Q: What is the target, and where does the binder sit?

A: It is an antitermination protein from an unclassified Alexandravirus, possibly just one domain. The site is a mostly helical surface mixing nonpolar and polar side chains, covered by the second and third helices of an 84-residue minibinder.

Q: Here is the target: MFLAWFKYRRAKKRNEFMAEVVSAIAKLNQRDRDLLCRAISLPATADGLFALTNMPRKELAVQCNQYYAHVSGNKWNVYDAFCKVIHTARKGK

And the starting binder: SELEEIRRSLQELRREIEEIRRRPPRSEEEREAREFIEGYLDIIQQLEIVLRREPDPEIRALLRRMIRELQEDIREYRREFLGS

This is the structural model for those sequences.
């Protein structure tokens, strides 16, 4: 009973994060999606975006923090993080 | 259309959950399962809203795949905890 409920609660949390990631990607144009993927060493394709949506929250935070290390705490908005990564990637072009 | 199929499937699942909710839950497990299914339906609705507006065919395919997988998860939760 507890193992089954723990499994489902963890899956729901992961799915909520995944939905936030997809919503953030949907707000980006194609150029910015490509820059984001390349900045975190993913292919600039649908496969890279799919990998991004399946990345654990902690791993995605590590990847994004490489570009704006001033984000404190463990609460952050995915869209804002993506925008900061993209801004940094544009400067490094 | 794929959007109409997704919307129709979502409406059907919500109606089924509404029918189930007309009675008190038979156990704590059923009450929690109802909450999980409703949460998943909310996630699918958010993804459907994004899919409705997304022009990129690759991202649309990603969204459809995600929605289908979540719908399958809901059906498994129903079978395991609600007996349907």
């Amino acid at each position: 009973m507890f193992l089954a409920w723990f499994k489902y609660r963890r899956a729901k949390k992961r799915n909520e994060f995944m939905a936030e990631v997809v919503s953030a990607i949907a707000k980006l144009n194609q150029r910015d999606r490509d820059l984001l993927c390349r900045a975190i060493s993913l292919p600039a394709t649908a496969d890279g975006l799919f990998a991004l949506t399946n990345m654990p929250r902690k791993e995605l935070a590590v990847q994004c923090n490489q570009y704006y290390a001033h984000v404190s705490g463990n609460k952050w908005n995915v869209y804002d993080a993506f925008c900061k990564v993209i801004h940094t990637a544009r400067k490094g072009k | 259309s794929e959007l109409e199929e997704i919307r129709r499937s979502l409406q059907e699942l919500r109606r089924e959950i509404e029918e189930i909710r007309r009675r008190p839950p038979r156990s704590e497990e059923e009450r929690e399962a109802r909450e999980f299914i409703e949460g998943y339906l909310d996630i699918i609705q958010q993804l459907e809203i994004v899919l409705r507006r997304e022009p990129d065919p690759e991202i649309r395919a990603l969204l459809r795949r995600m929605i289908r997988e979540l719908q399958e998860d809901i059906r498994e939760y129903r079978r395991e905890f609600l007996g349907s």

How firm is the evidence?

A: All structures and binding outcomes are computed, and none has been checked by experiment. Each mutant is built on the best design so far and compared with it.

Q: Tell me what the binder swap p.Phe36Gln does to affinity.

A: It lowers predicted affinity. Phe36, on the second helix, rests against target Trp5, Tyr8, Arg9 and Lys12. The mutant has no reliable placement, suggesting that polar glutamine cannot replace the ring's packing.

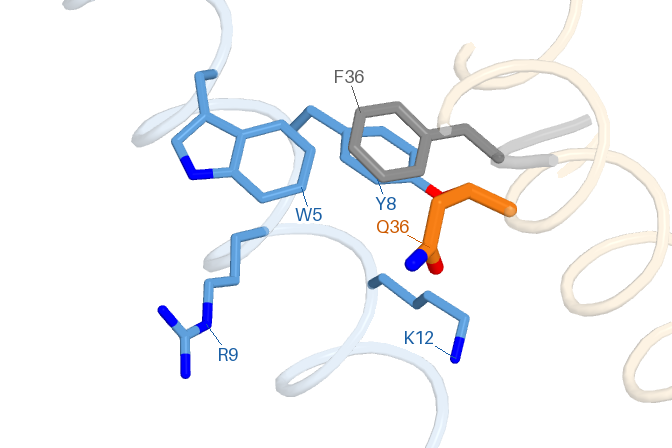
Close-up of p.Phe36Gln, with the old side chain gray, the new one orange, and target Trp5, Tyr8, Arg9 and Lys12 blue. In every panel, a dashed line is a polar contact in that particular model; the text goes by what most predictions agree on, which may be fewer bonds.

Q: How does p.Phe36Gln/p.Glu69Gln alter the interaction?

A: The modelled interaction is diminished. Neutralizing third-helix Glu69, which has no steady target partner, fails to rescue a binder missing the ring, and placement stays uncertain.

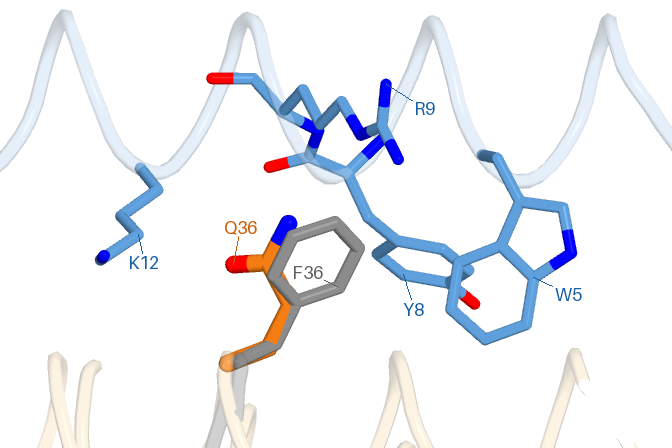
The p.Phe36Gln swap overlaid on the earlier pose, beside target Trp5, Tyr8, Arg9 and Lys12.

Q: Does p.Glu32Asp/p.Tyr77Phe improve recognition?

A: No, predicted recognition is about the same. The binder's shorter Asp32 still touches target Trp5 but loses the salt bridge to Arg9. Its Phe77 keeps target Tyr8 and adds Trp5, perhaps offsetting that loss.

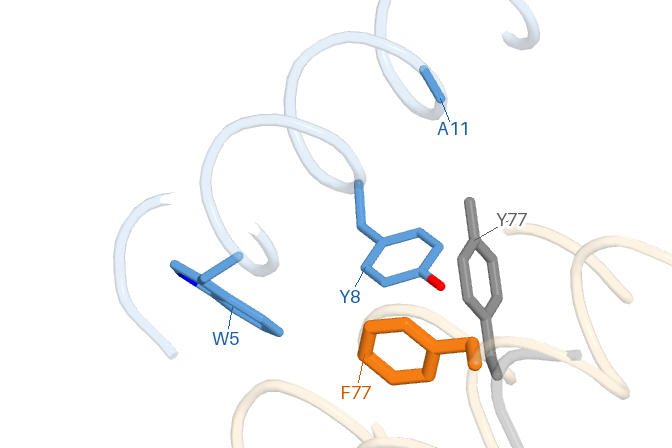
The p.Tyr77Phe swap with target Trp5, Tyr8 and Ala11.

Q: Evaluate p.Tyr40Phe/p.Met66Asn: better, worse or equivalent?

A: A worse binder is predicted, with no dependable pose. Binder Tyr40 hydrogen-bonds to target Asn15 and the Lys12 backbone, while Met66 lies against target Met18 and Val22. The swaps remove a hydroxyl and a nonpolar chain together, so this pair alone cannot assign blame.

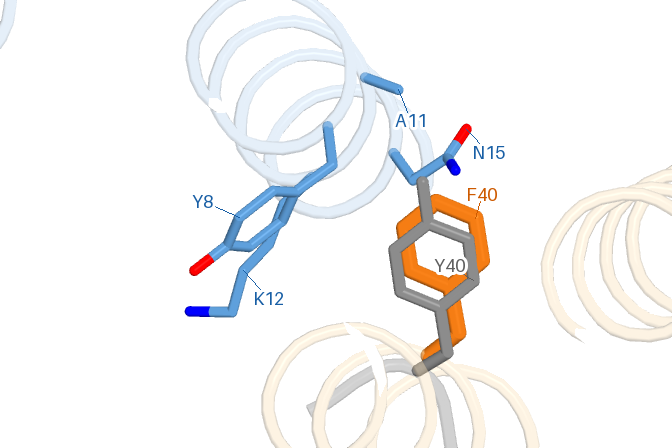
The p.Tyr40Phe swap with target Tyr8, Ala11, Lys12 and Asn15.

Q: What does p.Met66Asn alone do to affinity?

A: It leaves computed affinity roughly unchanged, so the starting design stays. In a shifted pose, Asn66 keeps target Met18, trades Val22 for Phe50, and hydrogen-bonds to Thr53 and Asn54, while some second-helix contacts disappear. That points to the missing hydroxyl, or the combination, as the previous mutant's problem.

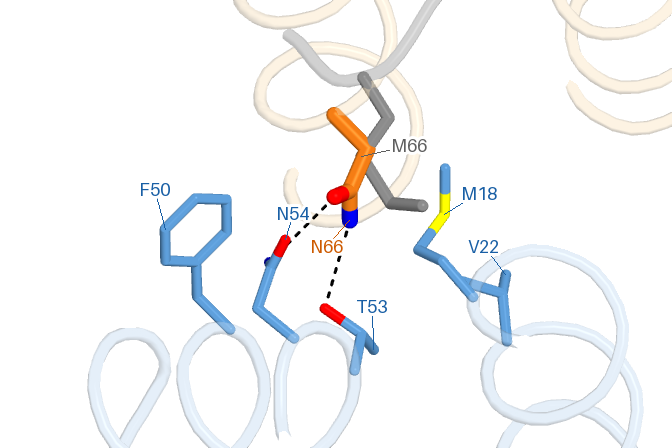
The p.Met66Asn swap with target Met18, Val22, Phe50, Thr53 and Asn54.

Q: State how p.Tyr40Asn/p.Asp73Gln alters the interaction.

A: The predicted interaction is enhanced, and both swaps carry forward. Asn40 gives up target Lys12 but keeps a hydrogen bond to Asn15. Gln73, longer and neutral, hydrogen-bonds to that same residue, which Asp73 only grazed. The pose shifts, bringing binder Ala33 against target Tyr8. Holding target Asn15 from both helices may explain the gain, though neither swap is isolated.

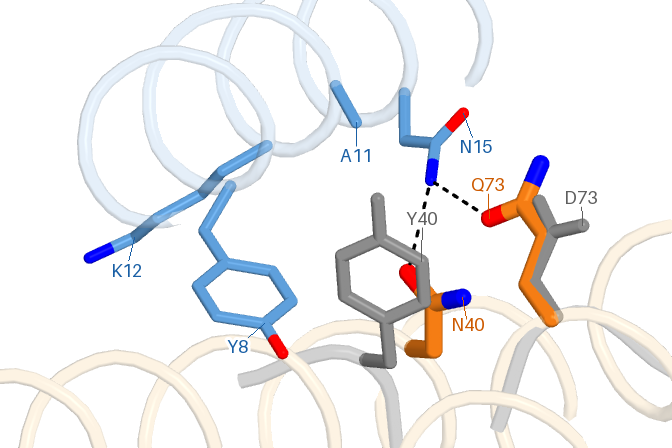
The p.Tyr40Asn/p.Asp73Gln swaps with target Tyr8, Ala11, Lys12 and Asn15.

Q: Does p.Ile43Phe/p.Gln73Met improve recognition?

A: No, predicted recognition worsens sharply, and no clear pose emerges. Binder Ile43 fits against target Asn15, Glu16 and Ala19, where a ring may be too bulky. Methionine also lacks the amide that Gln73 offers target Asn15.

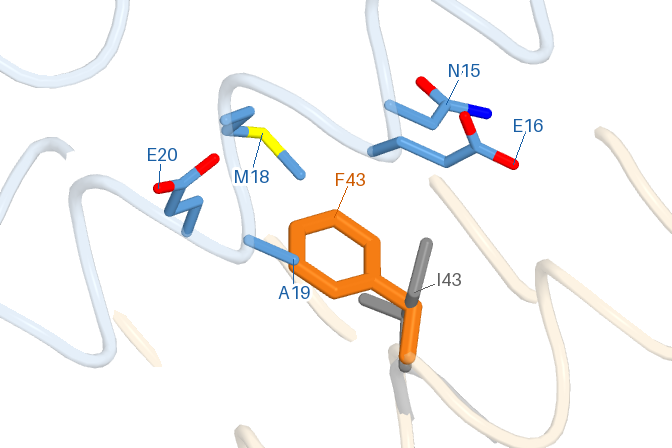
The p.Ile43Phe swap overlaid on the earlier pose, near target Asn15, Glu16, Met18, Ala19 and Glu20.

Q: Evaluate p.Glu32Asp/p.Gln73Leu.

A: A far worse binder is expected, with uncertain placement. Binder Glu32 leans on target Trp5, and shortening it was tolerated in an earlier pairing. Suspicion therefore falls on Leu73, whose side chain cannot hydrogen-bond to target Asn15.

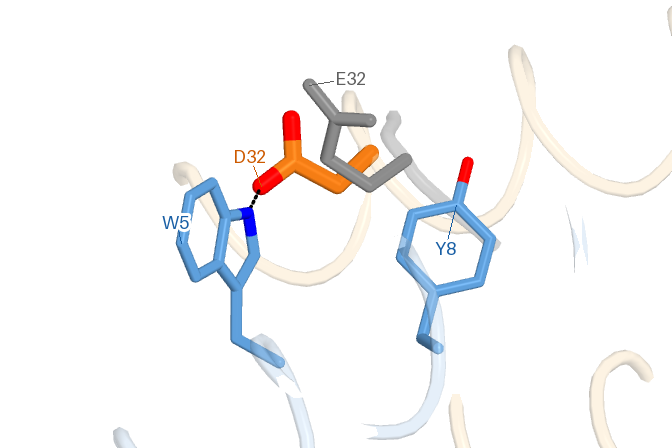
The p.Glu32Asp swap with target Trp5 and Tyr8.

Q: Tell me what p.Ile59Leu/p.Leu70Asn does to affinity.

A: It greatly lowers predicted affinity. On the third helix, Ile59 brushes target Leu49 and Leu70 sits against target Asn15. Altered branching or lost nonpolar bulk could matter, but there is no trustworthy pose to show which.

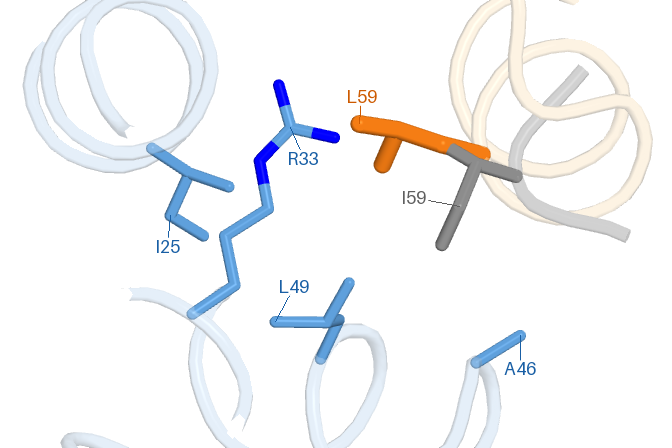
The p.Ile59Leu swap with target Ile25, Arg33, Ala46 and Leu49.

Q: How does p.Glu58Phe/p.Arg65Leu alter the interaction?

A: The computed interaction is severely diminished, leaving placement unresolved. Binder Glu58 and Arg65 lie against target Ala46 and Phe50, respectively. Although those partners are nonpolar, target Arg33 and Asp47 are nearby and may favor charged neighbours.

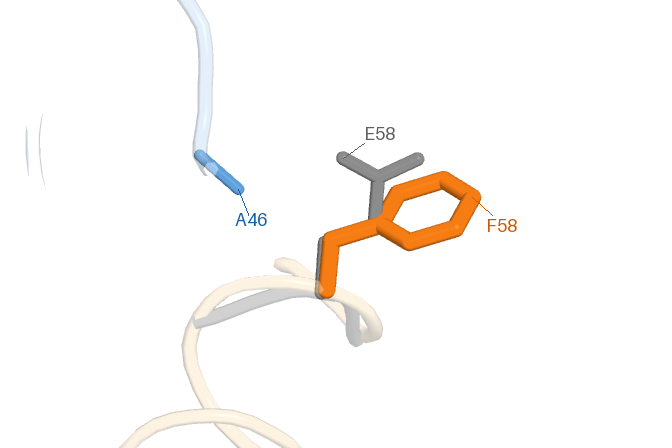
The p.Glu58Phe swap overlaid on the earlier pose, beside target Ala46.

Q: Does p.Ile43His/p.Leu47Gln confer improved recognition?

A: No, modelled recognition is much worse. His43 keeps target Asn15 and Glu16 but loses Ala19. Gln47 only skims target Ala19, whereas Leu47 met Val22. Polar side chains seem ill suited to this nonpolar patch, and a new salt bridge from binder Glu76 to target Lys7 does not compensate.

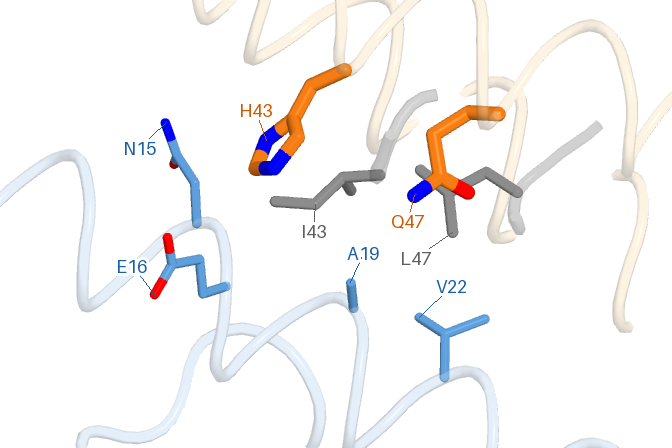
The p.Ile43His/p.Leu47Gln swaps with target Asn15, Glu16, Ala19 and Val22.

Q: Is p.Glu69Gln/p.Glu76Asp better, worse or equivalent?

A: It is predicted to bind better, and becomes the best design so far. Neither glutamate had a steady partner. Gln69 now lightly touches target Met18, Phe50 and Asn54, while Asp76 remains unengaged. Removing charge beside that largely nonpolar patch may help, but such faint contacts do not settle the cause.

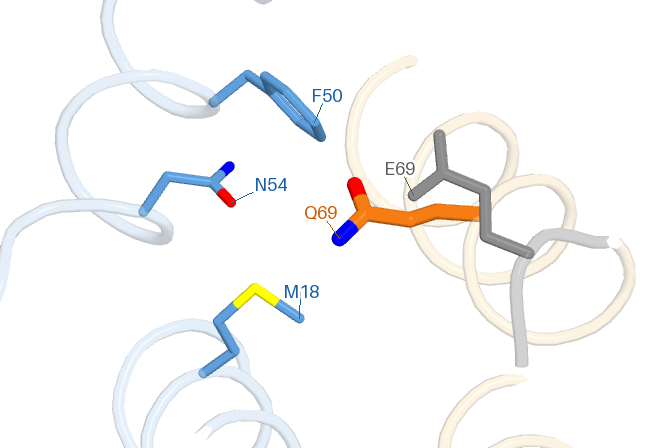
The p.Glu69Gln swap with target Met18, Phe50 and Asn54.

Q: What does p.Phe36Gln do to affinity in this background?

A: It lowers expected affinity steeply. Phe36 now nestles among target Tyr8, Ala11 and Lys12, and without the ring the binder again cannot be placed reliably.

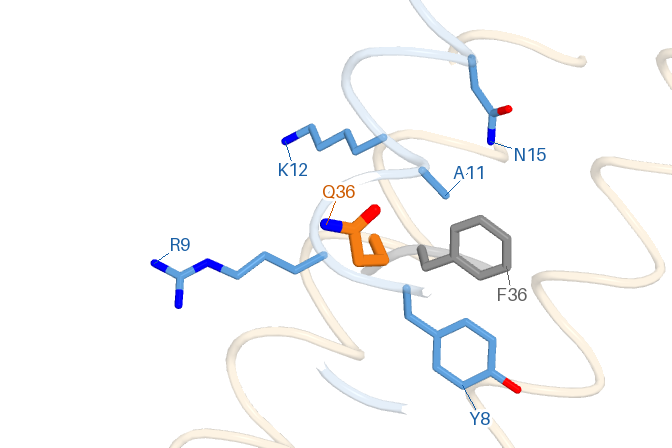
The p.Phe36Gln swap with target Tyr8, Arg9, Ala11, Lys12 and Asn15.

Q: State how p.Asn40Lys/p.Gln69Ile alters the interaction.

A: The predicted interaction is greatly diminished, with no settled pose. Lys40 replaces an amide bonded to target Asn15 and may repel target Lys12. Ile69 puts a branched, nonpolar chain where glutamine approached target Asn54. Either could be responsible.

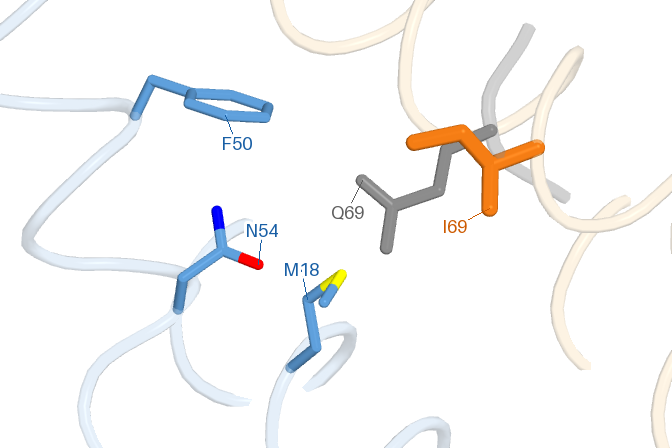
The p.Gln69Ile swap with target Met18, Phe50 and Asn54.

Q: Does p.Met66Asn improve recognition in this background?

A: Yes, predicted recognition improves greatly, and the swap is kept. Asn66 retains methionine's contacts with target Met18, Val22 and Phe50 and adds a hydrogen bond to Thr53. Binder Glu58 takes over from Glu54 in pairing with target Arg33, and binder Ile59 reaches target Ile25. The same swap was neutral in the starting design despite also bonding to target Thr53, so its benefit appears to depend on the swaps adopted since.

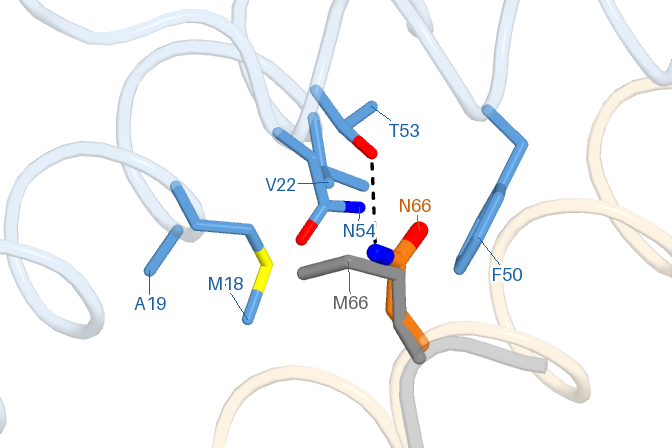
The p.Met66Asn swap with target Met18, Ala19, Val22, Phe50, Thr53 and Asn54.

Q: Evaluate p.Gln46Arg/p.Arg65Lys.

A: A far worse binder, by prediction. Arg46 loses glutamine's slight contact with target Ser23. Lys65 still meets target Phe50 but lacks arginine's salt bridge to Asp47, and binder Glu58 lets go of target Arg33. Positive charge alone may be insufficient at position 65, though both swaps could contribute.

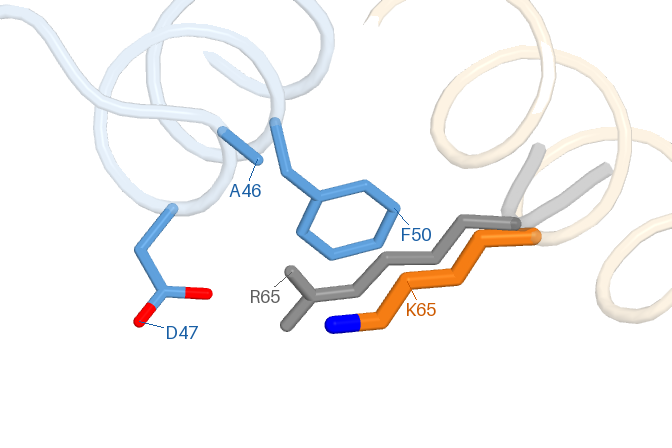
The p.Arg65Lys swap with target Ala46, Asp47 and Phe50.

Q: Tell me what p.Phe36Gln/p.Arg65Lys does to affinity.

A: It lowers modelled affinity drastically. The binder adopts a different pose, where Gln36 leaves the target's Tyr8 patch, touches Asn29 and hydrogen-bonds to the backbone of Leu28 and Gln30. Lys65 holds neither target Asp47 nor Phe50. The new bonds apparently cannot replace the old anchors.

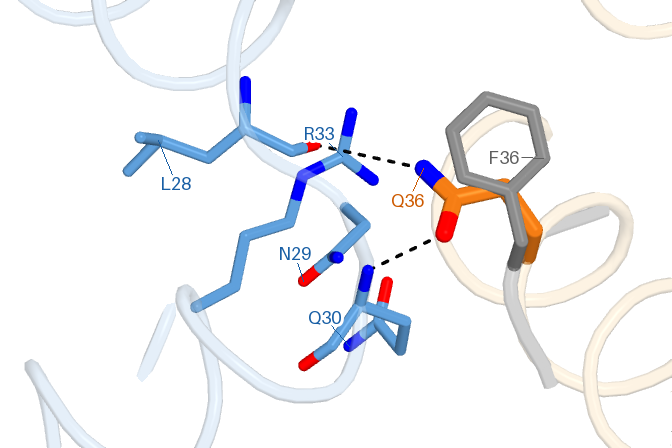
The p.Phe36Gln swap, with the old binder overlaid on the new pose, near target Leu28, Asn29, Gln30 and Arg33.

Q: Which design is best overall?

A: It is p.Tyr40Asn/p.Met66Asn/p.Glu69Gln/p.Asp73Gln/p.Glu76Asp, predicted to bind far better than the start, with a confidently modelled interface.

Its sequence is: SELEEIRRSLQELRREIEEIRRRPPRSEEEREAREFIEGNLDIIQQLEIVLRREPDPEIRALLRRNIRQLQEQIRDYRREFLGS

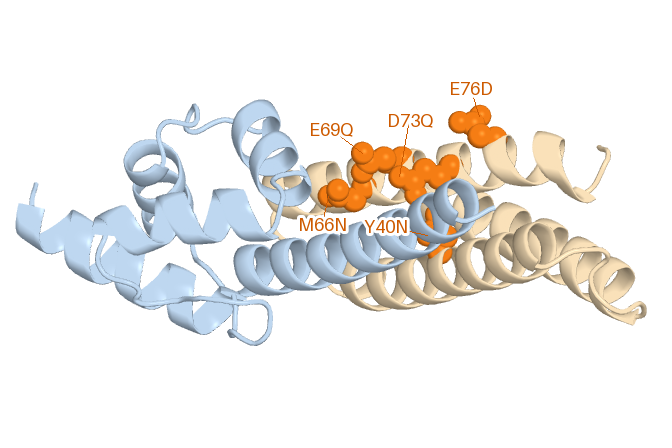
The final complex, target pale blue and binder pale orange, with side chains that differ from the start as orange spheres.

Q: What does this target want from a binder?

A: The predictions favor aromatic packing around target Tyr8, from binder Phe36 along with Tyr77 and Phe81. In the middle, they favor the amides Asn40 and Gln73 hydrogen-bonding to target Asn15, flanked by the binder's nonpolar Ile43 and Leu70.

Around target Phe50, they favor nonpolar Leu62 beside neutral amides, with binder Asn66 bonding to target Thr53 and Gln69 to target Asn54. Complementary charges line the edges: binder Arg65 with target Asp47, Glu58 with target Arg33, and Glu32 with target Arg9.

They argue most clearly against glutamine at binder position 36. On evidence from paired swaps only, they also disfavor nonpolar replacements at 58, 65, 69 and 73, lysine at 40 or 65, rings at 43, and polar side chains at 47 or 70.